A nanobody against an Algibacter sorting-domain protein

The binder covers a patch of beta strands and neighbouring loops on the target, a Por secretion system C-terminal sorting domain-containing protein from Algibacter. The strands present aromatic side chains, and the loops are rich in serine and aspartate. All structures here are computed, and every binding outcome is a prediction drawn from a modelled interface, not a measurement.

Target sequence: MKGKLLVIFLTFTFFSYAQNPNLVTNGGFEDYPNPNSTPNRWSSSSDFGTFNQNTTDFVEGTSSVEFTAGFSDLMLFTLADIPLEAGKTYTVSYSYKYLGTEFDANDNIEFSFYSSTNPFLHGINIQDNNWNTVTTQYTPTETKTDFEATIRVIPAEFSSEYKVLIDDVQVYEGLPLSTQAINLENAISVYTSQNKQLNIKKSADLVITNVSAYSILGQQQKLTPNTKDLSSYNLNTFSTGVYILKITTNKGGITKKLLVK

Starting nanobody: QVQLQESGGGLVQAGGSLRLSCAASGTTSTPWLMGWYRQAPGKEREFVATIFYYGLTSYADSVKGRFTISRDNAKNTVYLQMNSLKPEDTAVYYCAVQLTKWTDEKYWGQGTQVTVSS

Here is the predicted structure of the unmutated complex.
Amino acid sequence: MKGKLLVIFLTFTFFSYAQNPNLVTNGGFEDYPNPNSTPNRWSSSSDFGTFNQNTTDFVEGTSSVEFTAGFSDLMLFTLADIPLEAGKTYTVSYSYKYLGTEFDANDNIEFSFYSSTNPFLHGINIQDNNWNTVTTQYTPTETKTDFEATIRVIPAEFSSEYKVLIDDVQVYEGLPLSTQAINLENAISVYTSQNKQLNIKKSADLVITNVSAYSILGQQQKLTPNTKDLSSYNLNTFSTGVYILKITTNKGGITKKLLVK
Amino acid sequence: QVQLQESGGGLVQAGGSLRLSCAASGTTSTPWLMGWYRQAPGKEREFVATIFYYGLTSYADSVKGRFTISRDNAKNTVYLQMNSLKPEDTAVYYCAVQLTKWTDEKYWGQGTQVTVSS
Repeated sequence: MKGKLLVIFLTFTFFSYAQNPNLVTNGGFEDYPNPNSTPNRWSSSSDFGTFNQNTTDFVEGTSSVEFTAGFSDLMLFTLADIPLEAGKTYTVSYSYKYLGTEFDANDNIEFSFYSSTNPFLHGINIQDNNWNTVTTQYTPTETKTDFEATIRVIPAEFSSEYKVLIDDVQVYEGLPLSTQAINLENAISVYTSQNKQLNIKKSADLVITNVSAYSILGQQQKLTPNTKDLSSYNLNTFSTGVYILKITTNKGGITKKLLVK
Repeated sequence: QVQLQESGGGLVQAGGSLRLSCAASGTTSTPWLMGWYRQAPGKEREFVATIFYYGLTSYADSVKGRFTISRDNAKNTVYLQMNSLKPEDTAVYYCAVQLTKWTDEKYWGQGTQVTVSS
């Protein structure tokens, strides 16, 4: 009697904070009128090189845009206006790949927001021929509805062989999800008192909406709150050991390790 | 209809300077993009410089550091300051505008001759 194999099914509910919508239409470069053109919802001039759909080398979806040098800088810019609000932080992200083998310290990529002025410029140097992802933030000082995003590739020397792929262009309100998780991690502390009481210390602007406890084997433990704001719990029924707390707030969720003595 | 009038061309010695102007008329809007192009005898027309209505500029590699493009949006006028001129800069210089970013249609001027003697 009692040859039961205990199959423990660890259920980790990932607490995620959904990224706000991408404000860049066709930022993934999936939509073209034909392969030898600028992507739909983007514009350029014949003076700013040529642009082709690349369906064999990309980081997102099924294609990237291939910039090929002409006699000037390579520029691609959004057709649809981008509304940005003063005081809100926006994340800008894109991926690039230089297709050459010769490198110059003055080969650059710039991302810009323009309207009636140039309120934002971010640049990087091309240093290798791998896919690289650029991520930066912009907080406008004025609310405008007509921002244009521009990606500019600036070769140190022009050559018909100079090519760069661009893919996965995003502009969204807020920080990257990984940064949001770090900010919550720093804003929430858990500790136990000598009387087996769980306490959660948090910044004042966070509202706890749920707290759940799990053994390291994934078994949910009953938590009974001591307070209406869900910041204190009785642990008298908890055995000594390590537990996983899942804390859900109005600004997302995190997990914390809890040691009960 | 959009009309473009270039001026400021002429004969200059190598190392000299010229300033070209181009006024756009026949439109009530500020052109999104204004630029300069040139064509030497027996060669294809080539890009020289452009300027967006918000002031971003782009230059052909052959003129970077010597030429400066600017615009006056109140006058719908674009300028090209050409310094350290070389005989290779000899060409007919054309003004062009693109009225909006939603179309790649350009309107062209008649051209102005620039001749750089050695």

Numbering is sequential along each chain, not by an antibody scheme. Mutations are always in the binder, and each candidate is built on and compared with the reference, the best design so far.

The first candidate, Y54E/Y59W, greatly impairs predicted binding. In the reference, Y54 of CDR2 packs on target Y114 and hydrogen-bonds to target E148, while Y59 only grazes the target. The candidate has no reliable bound pose. Glutamate might be repelled by E148, but the two mutations cannot be judged separately.

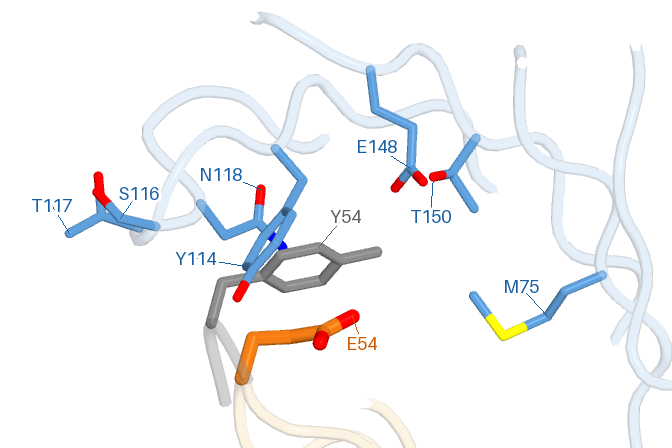
Y54E near target Y114 and E148, with the old side chain gray, the new one orange and target residues blue, as in all close-ups. These views use one predicted model apiece and draw its polar contacts as dashes; the text follows the consensus of the predictions, so the two can differ.

Carrying Y53S, the nanobody probably binds about as well as the reference. Y53 in CDR2 hydrogen-bonds to the backbone of target S115, whereas serine makes no lasting contact. Binder T50 meanwhile gains packing on target F48. The tyrosine seems dispensable, but the reference stays.

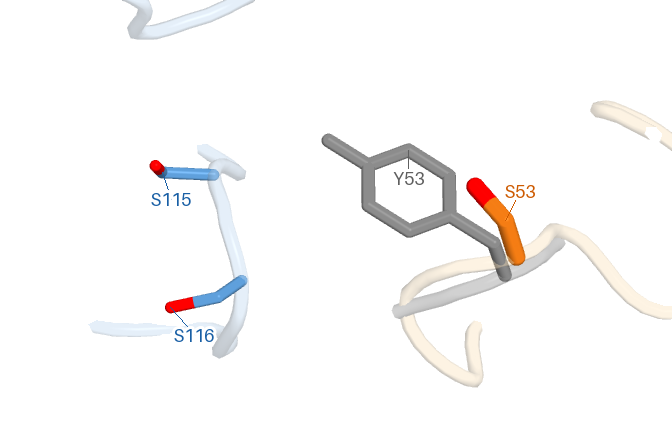
Y53S beside target S115 and S116.

With L56V/T57I in CDR2, the binder's hold is expected to loosen greatly. L56 packs on target Y114, and the backbone of T57 hydrogen-bonds to target R152. With valine and isoleucine there, the model finds no convincing placement. Both branch close to the backbone, and valine is shorter than leucine, but either mutation could be responsible.

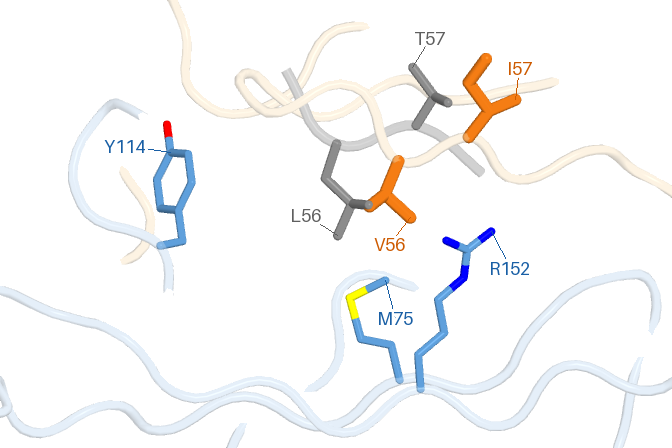
L56V/T57I with target M75, Y114 and R152.

Modelling L56T suggests far poorer binding. Again no dependable pose emerges, this time from a single mutation. Threonine resembles valine in shape, so both candidates fit the idea that position 56 needs leucine's greasy reach toward target Y114.

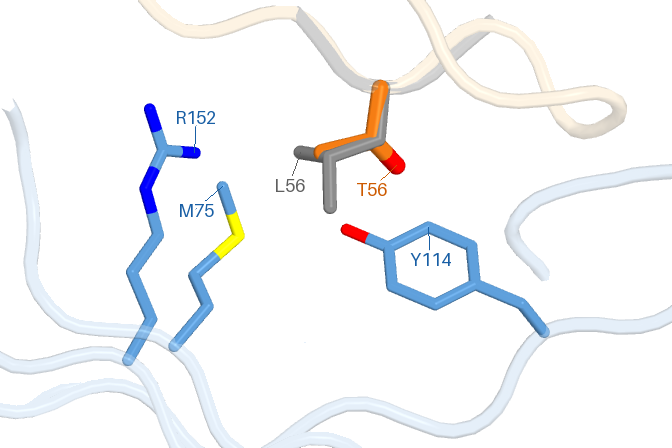
L56T overlaid on the reference's pose, with target M75, Y114 and R152.

By the model's reckoning, W32F/F52L is a much weaker binder than the reference. W32 in CDR1 packs on target F77, and F52 in CDR2 lies against target F48, M75 and F77. Shrinking both may leave this hydrophobic patch poorly covered, though the candidate's pose is too uncertain to show it, and neither mutation is isolated.

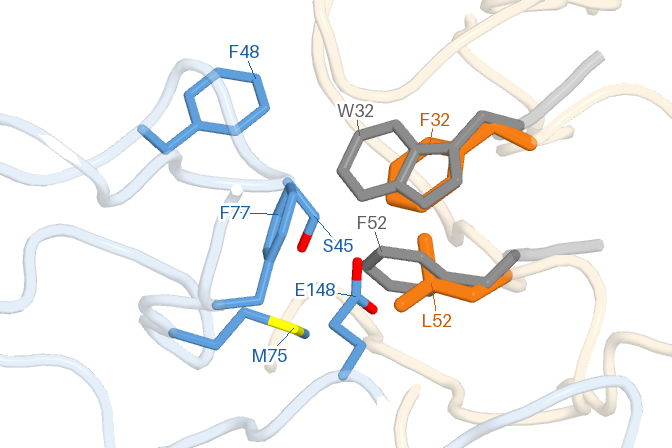
W32F/F52L among target F48, M75, F77 and E148.

When L33F is introduced, the predicted complex is tighter. Leucine at this CDR1 position packs only on target F48. Phenylalanine keeps that contact and also reaches target S45, so the broader ring probably fills the space better. This candidate becomes the reference.

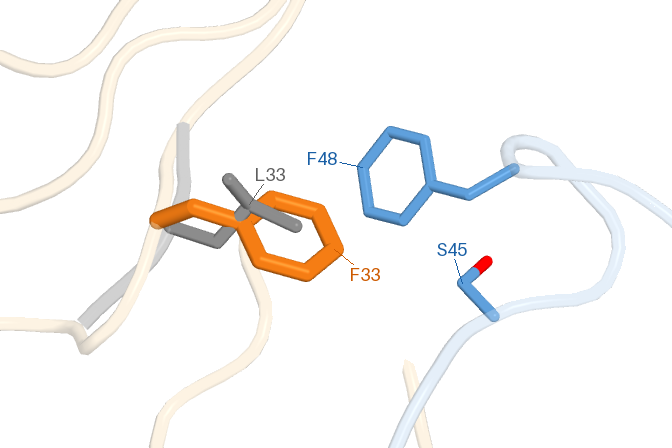
L33F next to target S45 and F48.

Y54Q impairs predicted binding. Glutamine retains tyrosine's packing on target Y114 and its hydrogen bond to target E148, but no longer packs against E148. Binder W32 also loses a hydrogen bond to E148, and binder L56 its contact with Y114. New packing by binder Y53 and K64 apparently does not compensate.

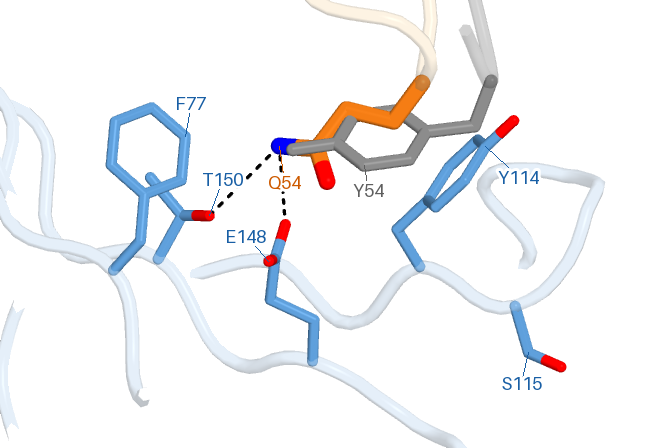
Y54Q with target Y114, S115 and E148.

Carrying Y54K, the nanobody is probably no different in strength from the reference. Lysine gives up tyrosine's contacts with target E148 but still packs on target Y114. It adds packing on target S115, a salt bridge to target D81 and a hydrogen bond to the backbone of target D146. A positive charge suits this acidic corner, yet the trade looks even, and the reference keeps Y54.

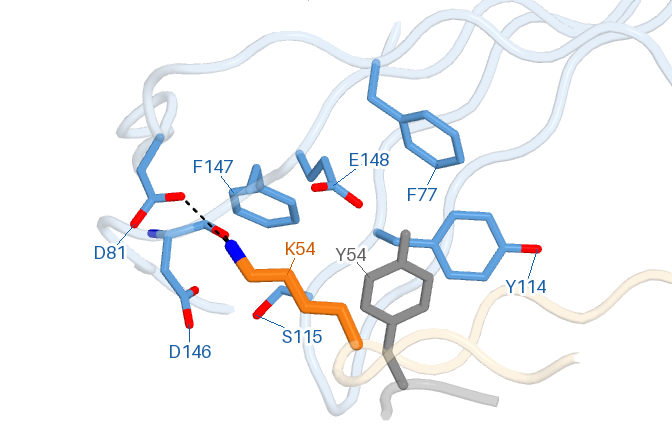
Y54K among target D81, Y114, S115, D146 and E148.

Provided W102D is present, the binder's hold is expected to tighten. W102 in CDR3 packs on target L79, which aspartate hardly reaches. The contacts do not explain the gain, since packing is lost and nothing visibly replaces it. The new reference carries L33F/W102D.

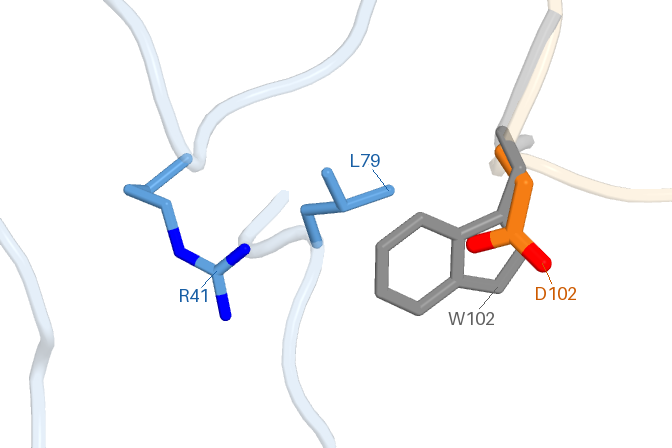
W102D near target R41 and L79.

Modelling S58R suggests poorer binding. Serine in this CDR2 position only brushes the target. Arginine packs on target F48, D73 and M75 and hydrogen-bonds to target S72 and the D73 backbone. However, binder T50 loses its packing on F48, and binder K64 its salt bridge to D73. The long side chain may simply displace its neighbours, so the mutation is dropped.

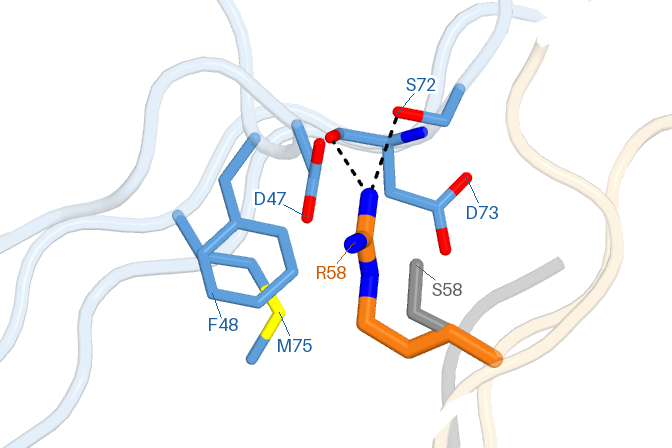
S58R with target F48, S72, D73 and M75.

By the model's reckoning, Y53S/Y54K is a stronger binder than the reference. Serine gives up a faint touch on target S115 and S116. Lysine again bridges to target D81, bonds to the D146 backbone and packs on Y114 and S115, and this time it also packs on target E148. Elsewhere, binder L56 gains contact with target M75, while binder K64 loses its salt bridge.

Each mutation alone was about neutral on an earlier reference, so neither can take the credit. Perhaps the smaller neighbour lets lysine settle better. The reference now carries L33F/Y53S/Y54K/W102D.

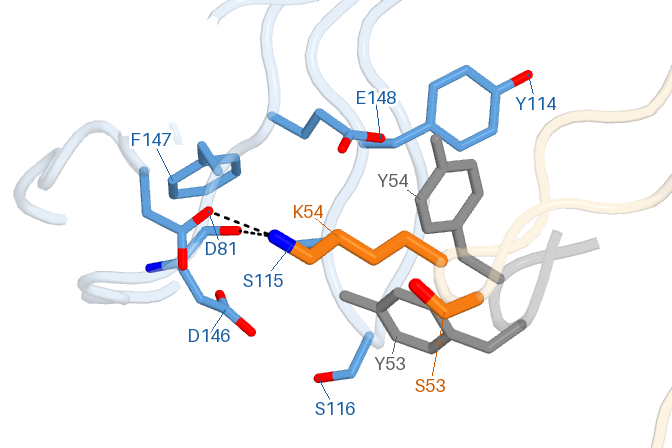
Y53S/Y54K among target D81, Y114, S115, D146 and E148.

When K106D is introduced, the predicted complex is weaker. K106 in CDR3 forms a salt bridge with target D47. Aspartate removes that bridge and puts two negative charges close together, the likely cause of the loss. Binder L56 also slips off target M75, and the reference keeps its lysine.

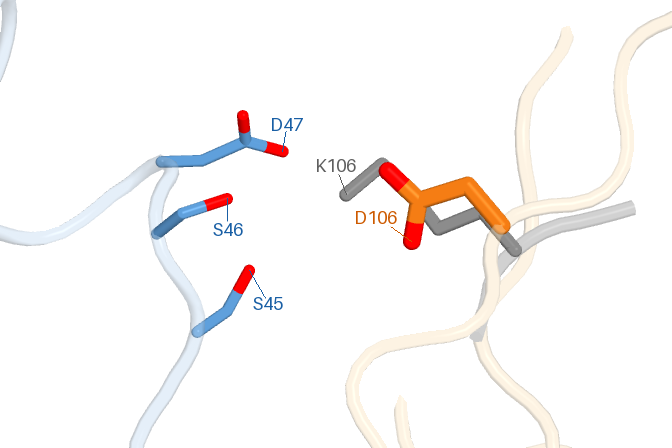
K106D beside target S45, S46 and D47.

K54S greatly impairs predicted binding. Serine still packs on target Y114 but loses lysine's links to target D81, S115, D146 and E148. Binder W32, K101 and D104 also shed contacts with the target's serine-rich loop. Alongside the results for tyrosine and glutamine, this suggests that position 54 needs enough length or bulk to fill its site.

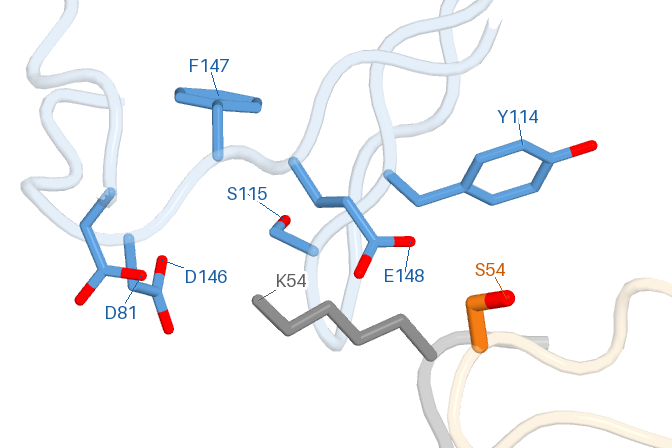
K54S with target D81, Y114, D146 and E148.

Carrying W32H, the nanobody is probably a far weaker binder than the reference. Tryptophan packs on target S44 and F77 and hydrogen-bonds to target E148, while histidine keeps only the F77 contact. Binder F33 and L56 lose some packing too. The smaller ring seems unable to span the site, which also fits the result for W32F/F52L.

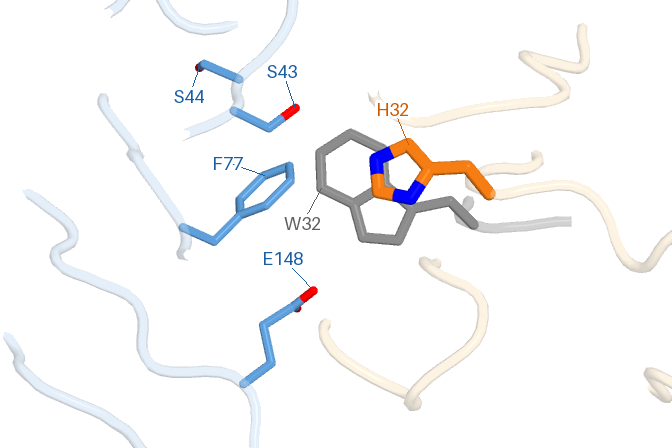
W32H among target S43, S44, F77 and E148.

The best design overall is L33F/Y53S/Y54K/W102D. It is predicted to bind far better than the start, and its interface is modelled with moderate confidence.

Final sequence: QVQLQESGGGLVQAGGSLRLSCAASGTTSTPWFMGWYRQAPGKEREFVATIFSKGLTSYADSVKGRFTISRDNAKNTVYLQMNSLKPEDTAVYYCAVQLTKDTDEKYWGQGTQVTVSS

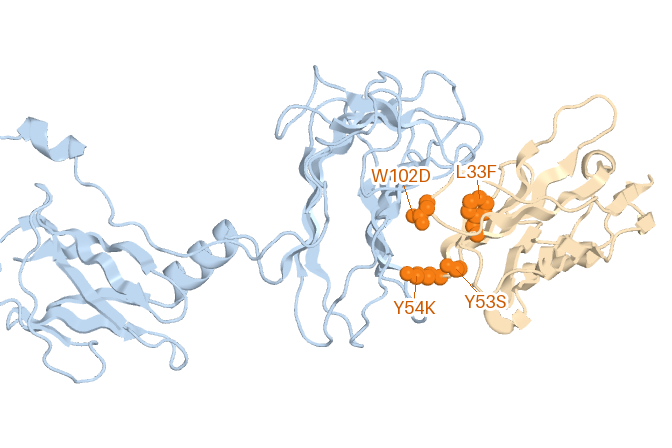
The whole final complex, with the target pale blue, the binder pale orange and side chains that differ from the start as orange spheres.

The predictions favor large hydrophobic side chains over target F48, M75, F77 and Y114: tryptophan at binder position 32, phenylalanine at 33 and leucine at 56. Binder F52 sits in the same cluster, though it is never changed alone. Around this core they favor lysine at binder 106 facing target D47, and lysine at 54, paired with serine at 53, facing target D81. Aspartate is preferred to tryptophan at binder 102, for unclear reasons. Binder Y37, T57, K101 and D104 supply further polar contacts whose individual worth is untested.

The changes to avoid, on these predictions, are smaller side chains at binder 32 and 56, serine or glutamine at 54, arginine at 58 and a negative charge facing target D47.